# Reading a nanobody interface on an MSS4-like protein

A phenylalanine on a helix of the target is the landmark of this site, with side chains from all three of a nanobody's binding loops (CDRs) gathered around its ring. The target is a putative MSS4-like guanine nucleotide exchange factor from Penaeus. Every structure and every shift in binding described here is computed, with none measured.

Target sequence: MADTNCLVREGQNSCVVKCIHCESRVLSPQSATFLSQSHALPTPTQPKDQPSPNTEDLGEWWVVDDMFTFDNIGFSHTVGSTKYLVCADCERGPVGWHDNTTKKSYVALARVKHT

Starting nanobody: QVKLEESGGGSVQAGGSLRLSCAASGHTSSRYEMGWFRQVPGKEREGVARIRSSDGSTWYADSVRDRFTISQDNAKNTVYLQMNSLKLEDTAIYYCTLKPIYDGDIIILKRVWGQGTQVTVSS

Predicted starting complex, target first:
Amino acid sequence: MADTNCLVREGQNSCVVKCIHCESRVLSPQSATFLSQSHALPTPTQPKDQPSPNTEDLGEWWVVDDMFTFDNIGFSHTVGSTKYLVCADCERGPVGWHDNTTKKSYVALARVKHT
Amino acid sequence: QVKLEESGGGSVQAGGSLRLSCAASGHTSSRYEMGWFRQVPGKEREGVARIRSSDGSTWYADSVRDRFTISQDNAKNTVYLQMNSLKLEDTAIYYCTLKPIYDGDIIILKRVWGQGTQVTVSS
Repeated sequence: MADTNCLVREGQNSCVVKCIHCESRVLSPQSATFLSQSHALPTPTQPKDQPSPNTEDLGEWWVVDDMFTFDNIGFSHTVGSTKYLVCADCERGPVGWHDNTTKKSYVALARVKHT
Repeated sequence: QVKLEESGGGSVQAGGSLRLSCAASGHTSSRYEMGWFRQVPGKEREGVARIRSSDGSTWYADSVRDRFTISQDNAKNTVYLQMNSLKLEDTAIYYCTLKPIYDGDIIILKRVWGQGTQVTVSS
């Protein structure tokens, strides 16, 4: 597993953030703020016999205050007060979530590649 | 379809100046950002300067602050990068970029790149 201390410098991402699958650039270095907080995110694969999506608790996020900060990103249709983040190029995800109330976006470290 | 046409690159001696231009066509968003990235071989592209269409707000990388100035002519969908006091370290391929935002239930934000123009600074 990547060591989070190597990825964070002065509270920000030290590396480029990219899609795991197609290497689409999501965030430039020093563009997002690290947050350690538990939050549920839907899994990339859907549960077979569940009435709602299966979720996974993830604990580490890149926080983005302004959508213009992203190099490439997609925002899903709204579900409640939330949109989900996907790769703009390959549409895979969710890689994170967006809060329509605060206008902040949260990219899961575990769902992206750092280079 | 969005197109970016860059011009103004070339060779110059250290201490000199160059002005880059980039004209955008084919986009329809009222909310967009234009700017410049640069790339030295073997490294990732790095942001140089950007300007937001709606309010003209700017951002500069620390390495170019006070030497480079970005400006826009919104009537022509064109941005300019005035590069003064050029240094050997400014040698790179400079890419114009455009990042439109299309509002809707689903939102897509993709950065569009120009073909790049070489800037070479020599002693």

Numbering runs sequentially along each chain rather than following an antibody scheme. The landmark is target Phe68, touched by binder Glu33, Arg52, Lys99 and Ile101. Nearby, CDR3 pairs backbone to backbone with target Asp71, Ile73 and Phe75. Each mutant is built on, and compared with, the best design so far, called the parent sequence.

## Ile107→Pro

Predicted affinity after Ile107→Pro is greatly reduced. In CDR3, Ile107 rests against target Phe75 and pairs with its backbone, whereas the mutant has no reliable bound structure. Proline lacks an amide hydrogen and suits strands poorly, so it probably disrupts that pairing.

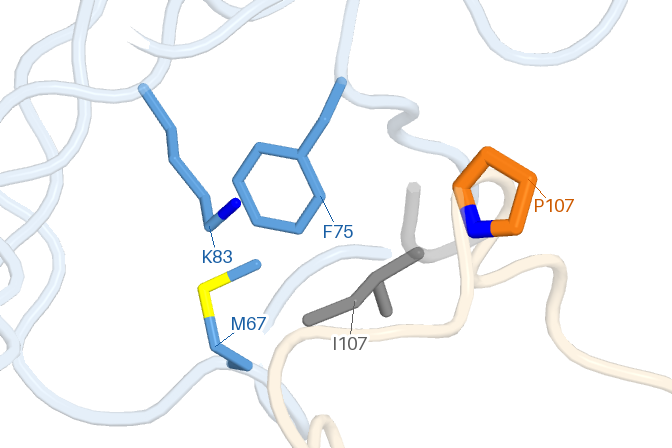
Ile107→Pro, with the old side chain gray, the new one orange, and target Met67, Phe75 and Lys83 blue. Throughout, dashed lines are the polar contacts of just the one model drawn; some don't hold up in repeat predictions, and the text doesn't count them.

## Lys99→Gly

After Lys99→Gly, the binder is expected to show a large loss in affinity. This CDR3 lysine lies against target Phe68 and hydrogen-bonds to the backbones of Phe68 and Phe70. The mutant cannot be placed with confidence, perhaps because glycine both removes the packing and loosens the loop.

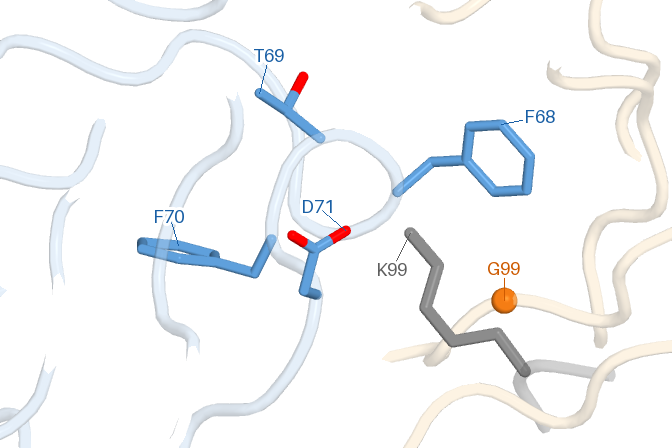
Lys99→Gly beside target Phe68, Phe70 and Asp71.

## Ser53→Ala

Given Ser53→Ala, the model expects improved binding. Neither residue at this CDR2 position keeps a steady contact with the target, so the contacts do not explain the gain. Ala53 joins the parent sequence.

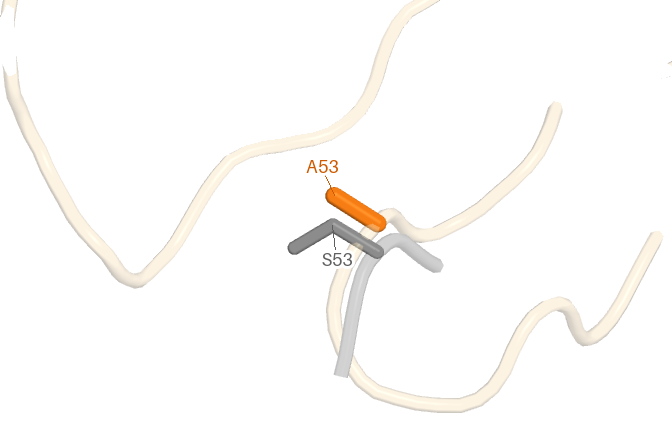
Ser53→Ala, with no target residue near enough to draw.

## Leu109→Arg

In silico, the Leu109→Arg mutant's affinity declines steeply. In the parent sequence, this CDR3 leucine touches target Asp71 and pairs with the backbone of Ile73; with arginine, no convincing complex emerges. Despite the acidic neighbour, a long, charged side chain probably fits badly beside target Phe70 and Ile73.

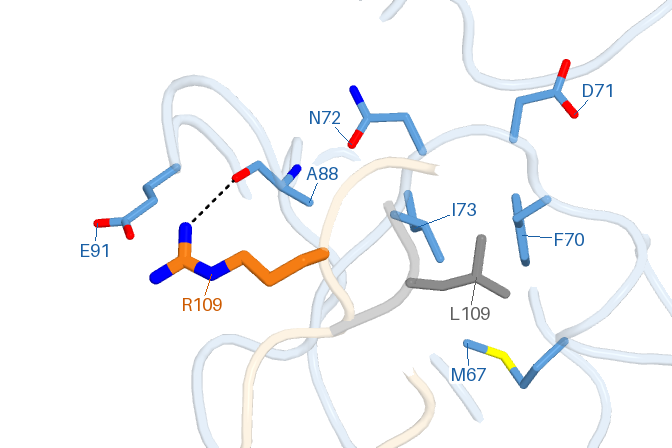
Leu109→Arg among target Met67, Phe70, Asp71 and Ile73.

## Leu109→Val

Between Leu109→Val and the parent sequence, the predicted binding advantage goes to the mutant. Valine keeps the backbone bond to target Ile73 and trades the Asp71 contact for packing against Phe70 and Ile73. Its compact, β-branched shape favors strands and plausibly suits this hydrophobic spot. Binder framework residue Glu44 also gains contacts with target Val16 and Thr115. Val109 is carried forward.

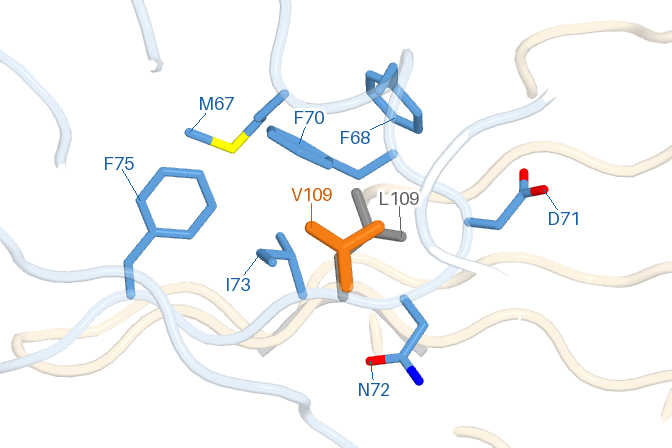
Leu109→Val near target Phe70, Asp71, Ile73 and Phe75.

## Lys99→Val

Lys99→Val is worth a look because it leaves predicted binding about the same. Valine gives up lysine's hydrogen bonds and its contacts with target Phe70 and Asp71, but still leans on Phe68. Set beside the glycine result, this suggests that covering the ring matters more than keeping the charge. The parent sequence stands.

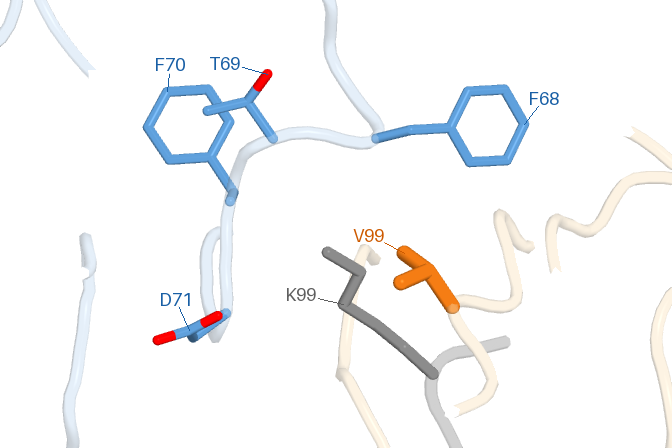
Lys99→Val beside target Phe68, Phe70 and Asp71.

## Asp105→Arg

Computed affinity after Asp105→Arg is reduced. The CDR3 aspartate packs and hydrogen-bonds with target His77, and holds Lys83 through a salt bridge and a backbone hydrogen bond. Arginine merely grazes His77. Placing a positive charge near target Lys83 likely unseats this part of the loop.

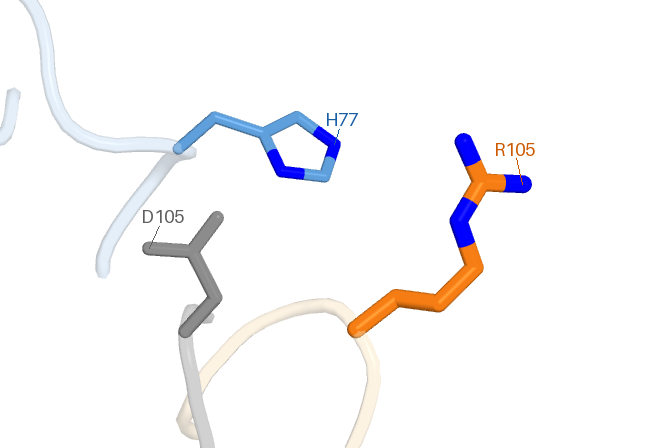
Asp105→Arg near target His77, with the old binder overlaid on the new pose.

## Arg111→Tyr

After Arg111→Tyr, the binder is predicted to roughly match the parent sequence in affinity. Tyrosine still touches target Asp71 but loses the CDR3 arginine's salt bridge and backbone bond to it. The contacts do not show why this costs so little; water may compete for those bonds. Arg111 stays.

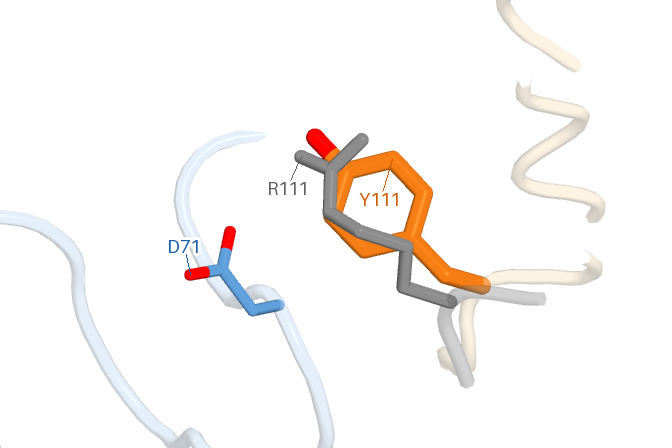
Arg111→Tyr next to target Asp71.

## Val109→Met

Given Val109→Met, the model expects sharply diminished binding. Methionine retains the packing and backbone bond with target Ile73, but reaches Met67 in place of Phe70. New contacts from binder Asp105 and Lys110 do not compensate. Together with leucine and arginine, this suggests that longer side chains fit here less well than valine.

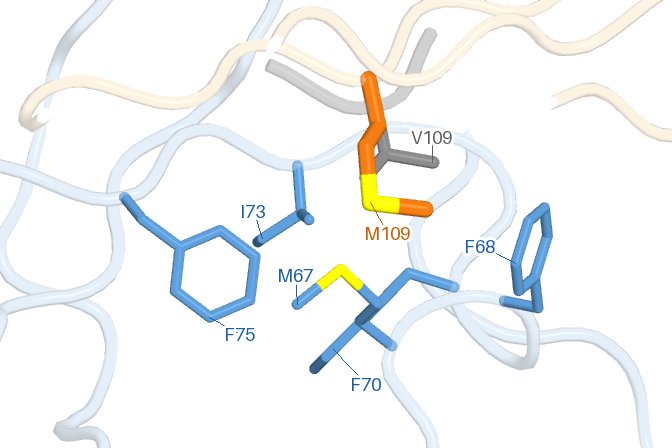
Val109→Met among target Met67, Phe70 and Ile73.

## Ile106→His

In silico, the Ile106→His mutant's affinity falls below that of the parent sequence. This CDR3 isoleucine lies against target His77, while histidine touches Ser76 instead. Binder Asp105 also loses its packing with target His77 and its backbone bond to Lys83, so isoleucine may help position its neighbour.

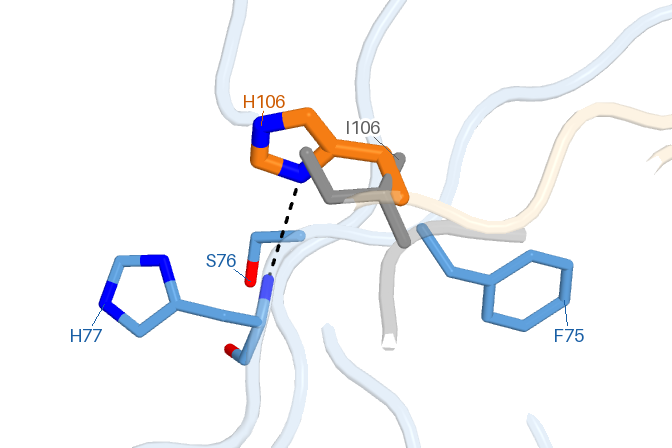
Ile106→His alongside target Phe75, Ser76 and His77.

## Ile107→Leu

Between Ile107→Leu and the parent sequence, predicted binding favors the parent by a wide margin. Isoleucine contacts target Met67 and Phe75 and pairs with the latter's backbone; its isomer leucine yields no dependable binding geometry. Hydrophobicity alone seems insufficient, and branching at the β-carbon may be what keeps this segment extended.

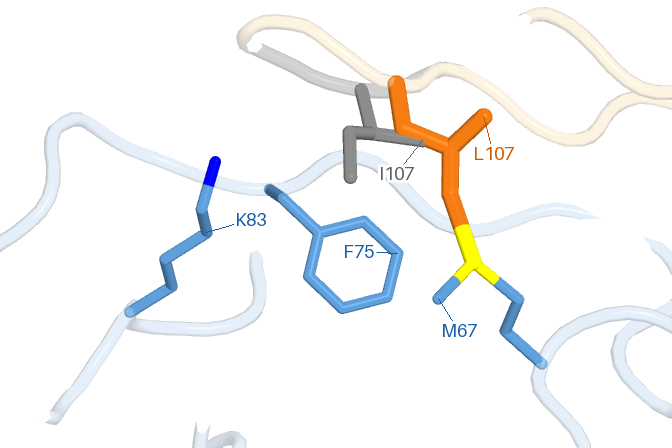
Ile107→Leu near target Met67, Phe75 and Lys83.

## Ile107→Thr

Ile107→Thr deserves attention because it impairs predicted binding. Threonine keeps both interactions with target Phe75 but loses Met67, and binder Asp105 loosens its hold on target His77 and Lys83. The penalty is milder than with leucine or proline, which suggests that β-branching preserves the pairing while isoleucine's nonpolar bulk completes the fit.

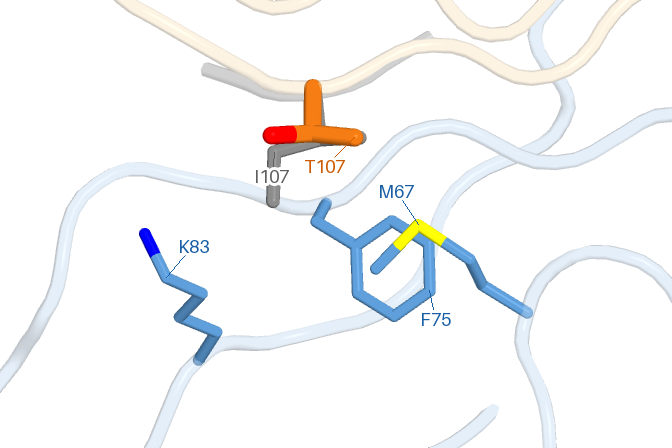
Ile107→Thr near target Met67, Phe75 and Lys83.

## Arg52→Val

Modelled affinity after Arg52→Val is essentially unchanged. In CDR2, arginine forms a salt bridge with target Asp66 and rests on Phe68. Valine keeps only the ring contact, so the salt bridge appears dispensable. The mutation is not adopted.

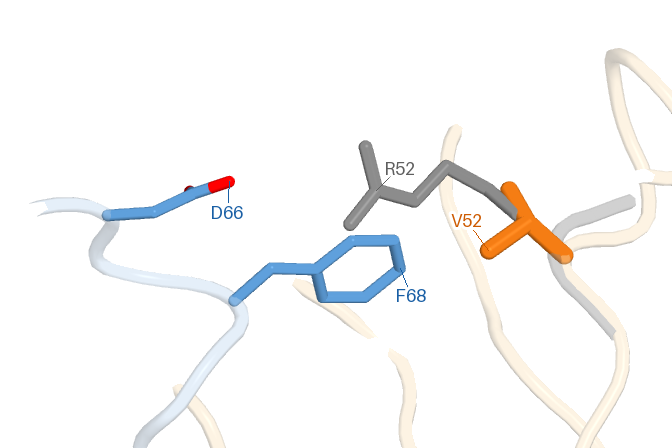
Arg52→Val beside target Asp66 and Phe68.

## Lys99→His

After Lys99→His, the binder is expected to gain affinity over the parent sequence. Histidine stays against target Phe68 and hydrogen-bonds to the backbones of Phe70 and Asp71, where lysine bonds to those of Phe68 and Phe70. Binder Ile106 and Lys110 also pick up target Ser76 and Ala88, respectively. A rigid ring may supply packing and polar bonds with less flexibility to lose. His99 enters the parent sequence.

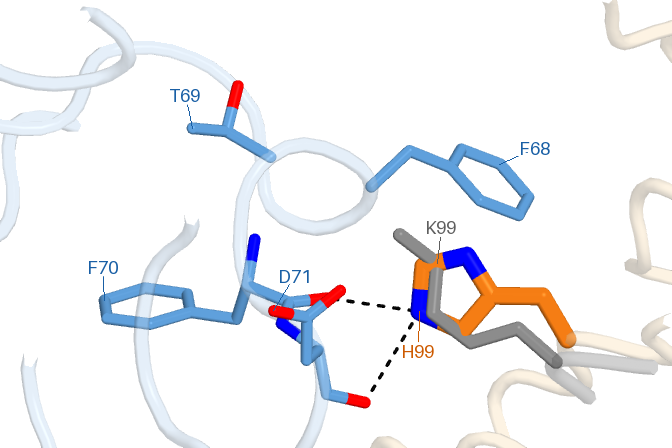
Lys99→His beside target Phe68, Phe70 and Asp71.

## Ile101→Arg

Given Ile101→Arg, the model expects much weaker binding. Both side chains at this CDR3 position touch target Met67 and Phe68, but arginine probably pays to bring a charge onto that nonpolar patch. Elsewhere, hydrogen bonds from binder Arg45 to target Arg25 and from binder His99 to target Asp71 disappear.

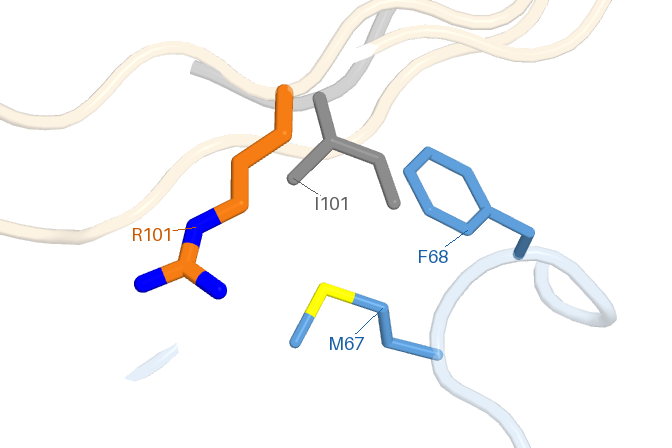
Ile101→Arg against target Met67 and Phe68.

## Arg52→Asn

In silico, the Arg52→Asn mutant's affinity drops far below that of the parent sequence. Asparagine loses the salt bridge to target Asp66 and scarcely reaches Phe68, while several CDR3 contacts shift. Since valine manages without the salt bridge in the earlier parent sequence, lost packing on Phe68 is the likelier cause.

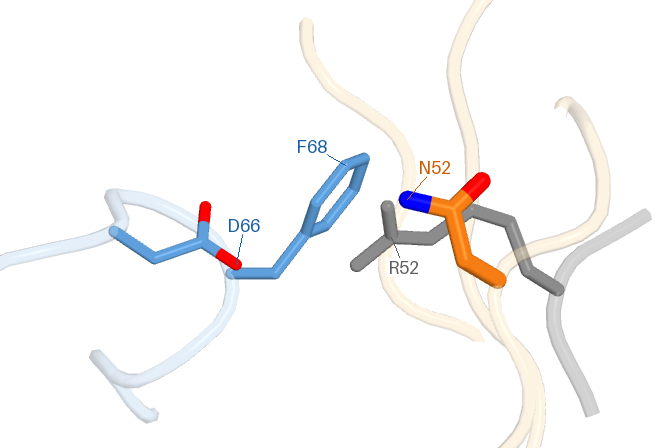
Arg52→Asn beside target Asp66 and Phe68.

## What this target wants from a binder

The best design carries Ser53→Ala, Leu109→Val and Lys99→His. It is predicted to bind far better than the starting nanobody, and its interface is modelled with confidence.

Final sequence: QVKLEESGGGSVQAGGSLRLSCAASGHTSSRYEMGWFRQVPGKEREGVARIRASDGSTWYADSVRDRFTISQDNAKNTVYLQMNSLKLEDTAIYYCTLHPIYDGDIIIVKRVWGQGTQVTVSS

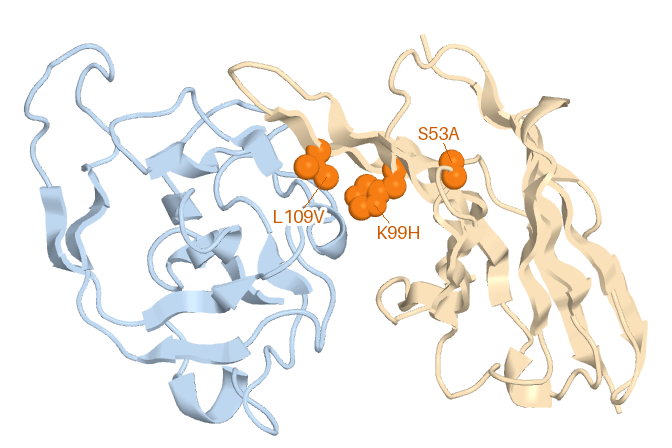
The final complex, with the target pale blue, the binder pale orange, and the mutated side chains as orange spheres.

The predictions favor a binder that surrounds target Phe68. Binder position 99 needs a side chain that reaches the ring, with histidine the best tried and glycine very costly. Position 52 accepts arginine or valine, which both maintain that contact, but not asparagine. Position 101 prefers nonpolar isoleucine to arginine.

They also favor a CDR3 paired with the target strand at Ile73 and Phe75 through hydrophobic, β-branched residues. In the binder, that means isoleucine at 107 over proline, leucine or threonine, and valine at 109 over longer side chains. Binder Asp105 and Ile106 are worth retaining near target His77, and alanine is preferred to serine at 53 for reasons the contacts leave open.

The salt bridges from binder Arg52 and Arg111 can each be lost at little predicted cost. What the predictions warn against is uncovering target Phe68, disturbing the paired strand, or putting positive charge against the hydrophobic patch or beside target Lys83.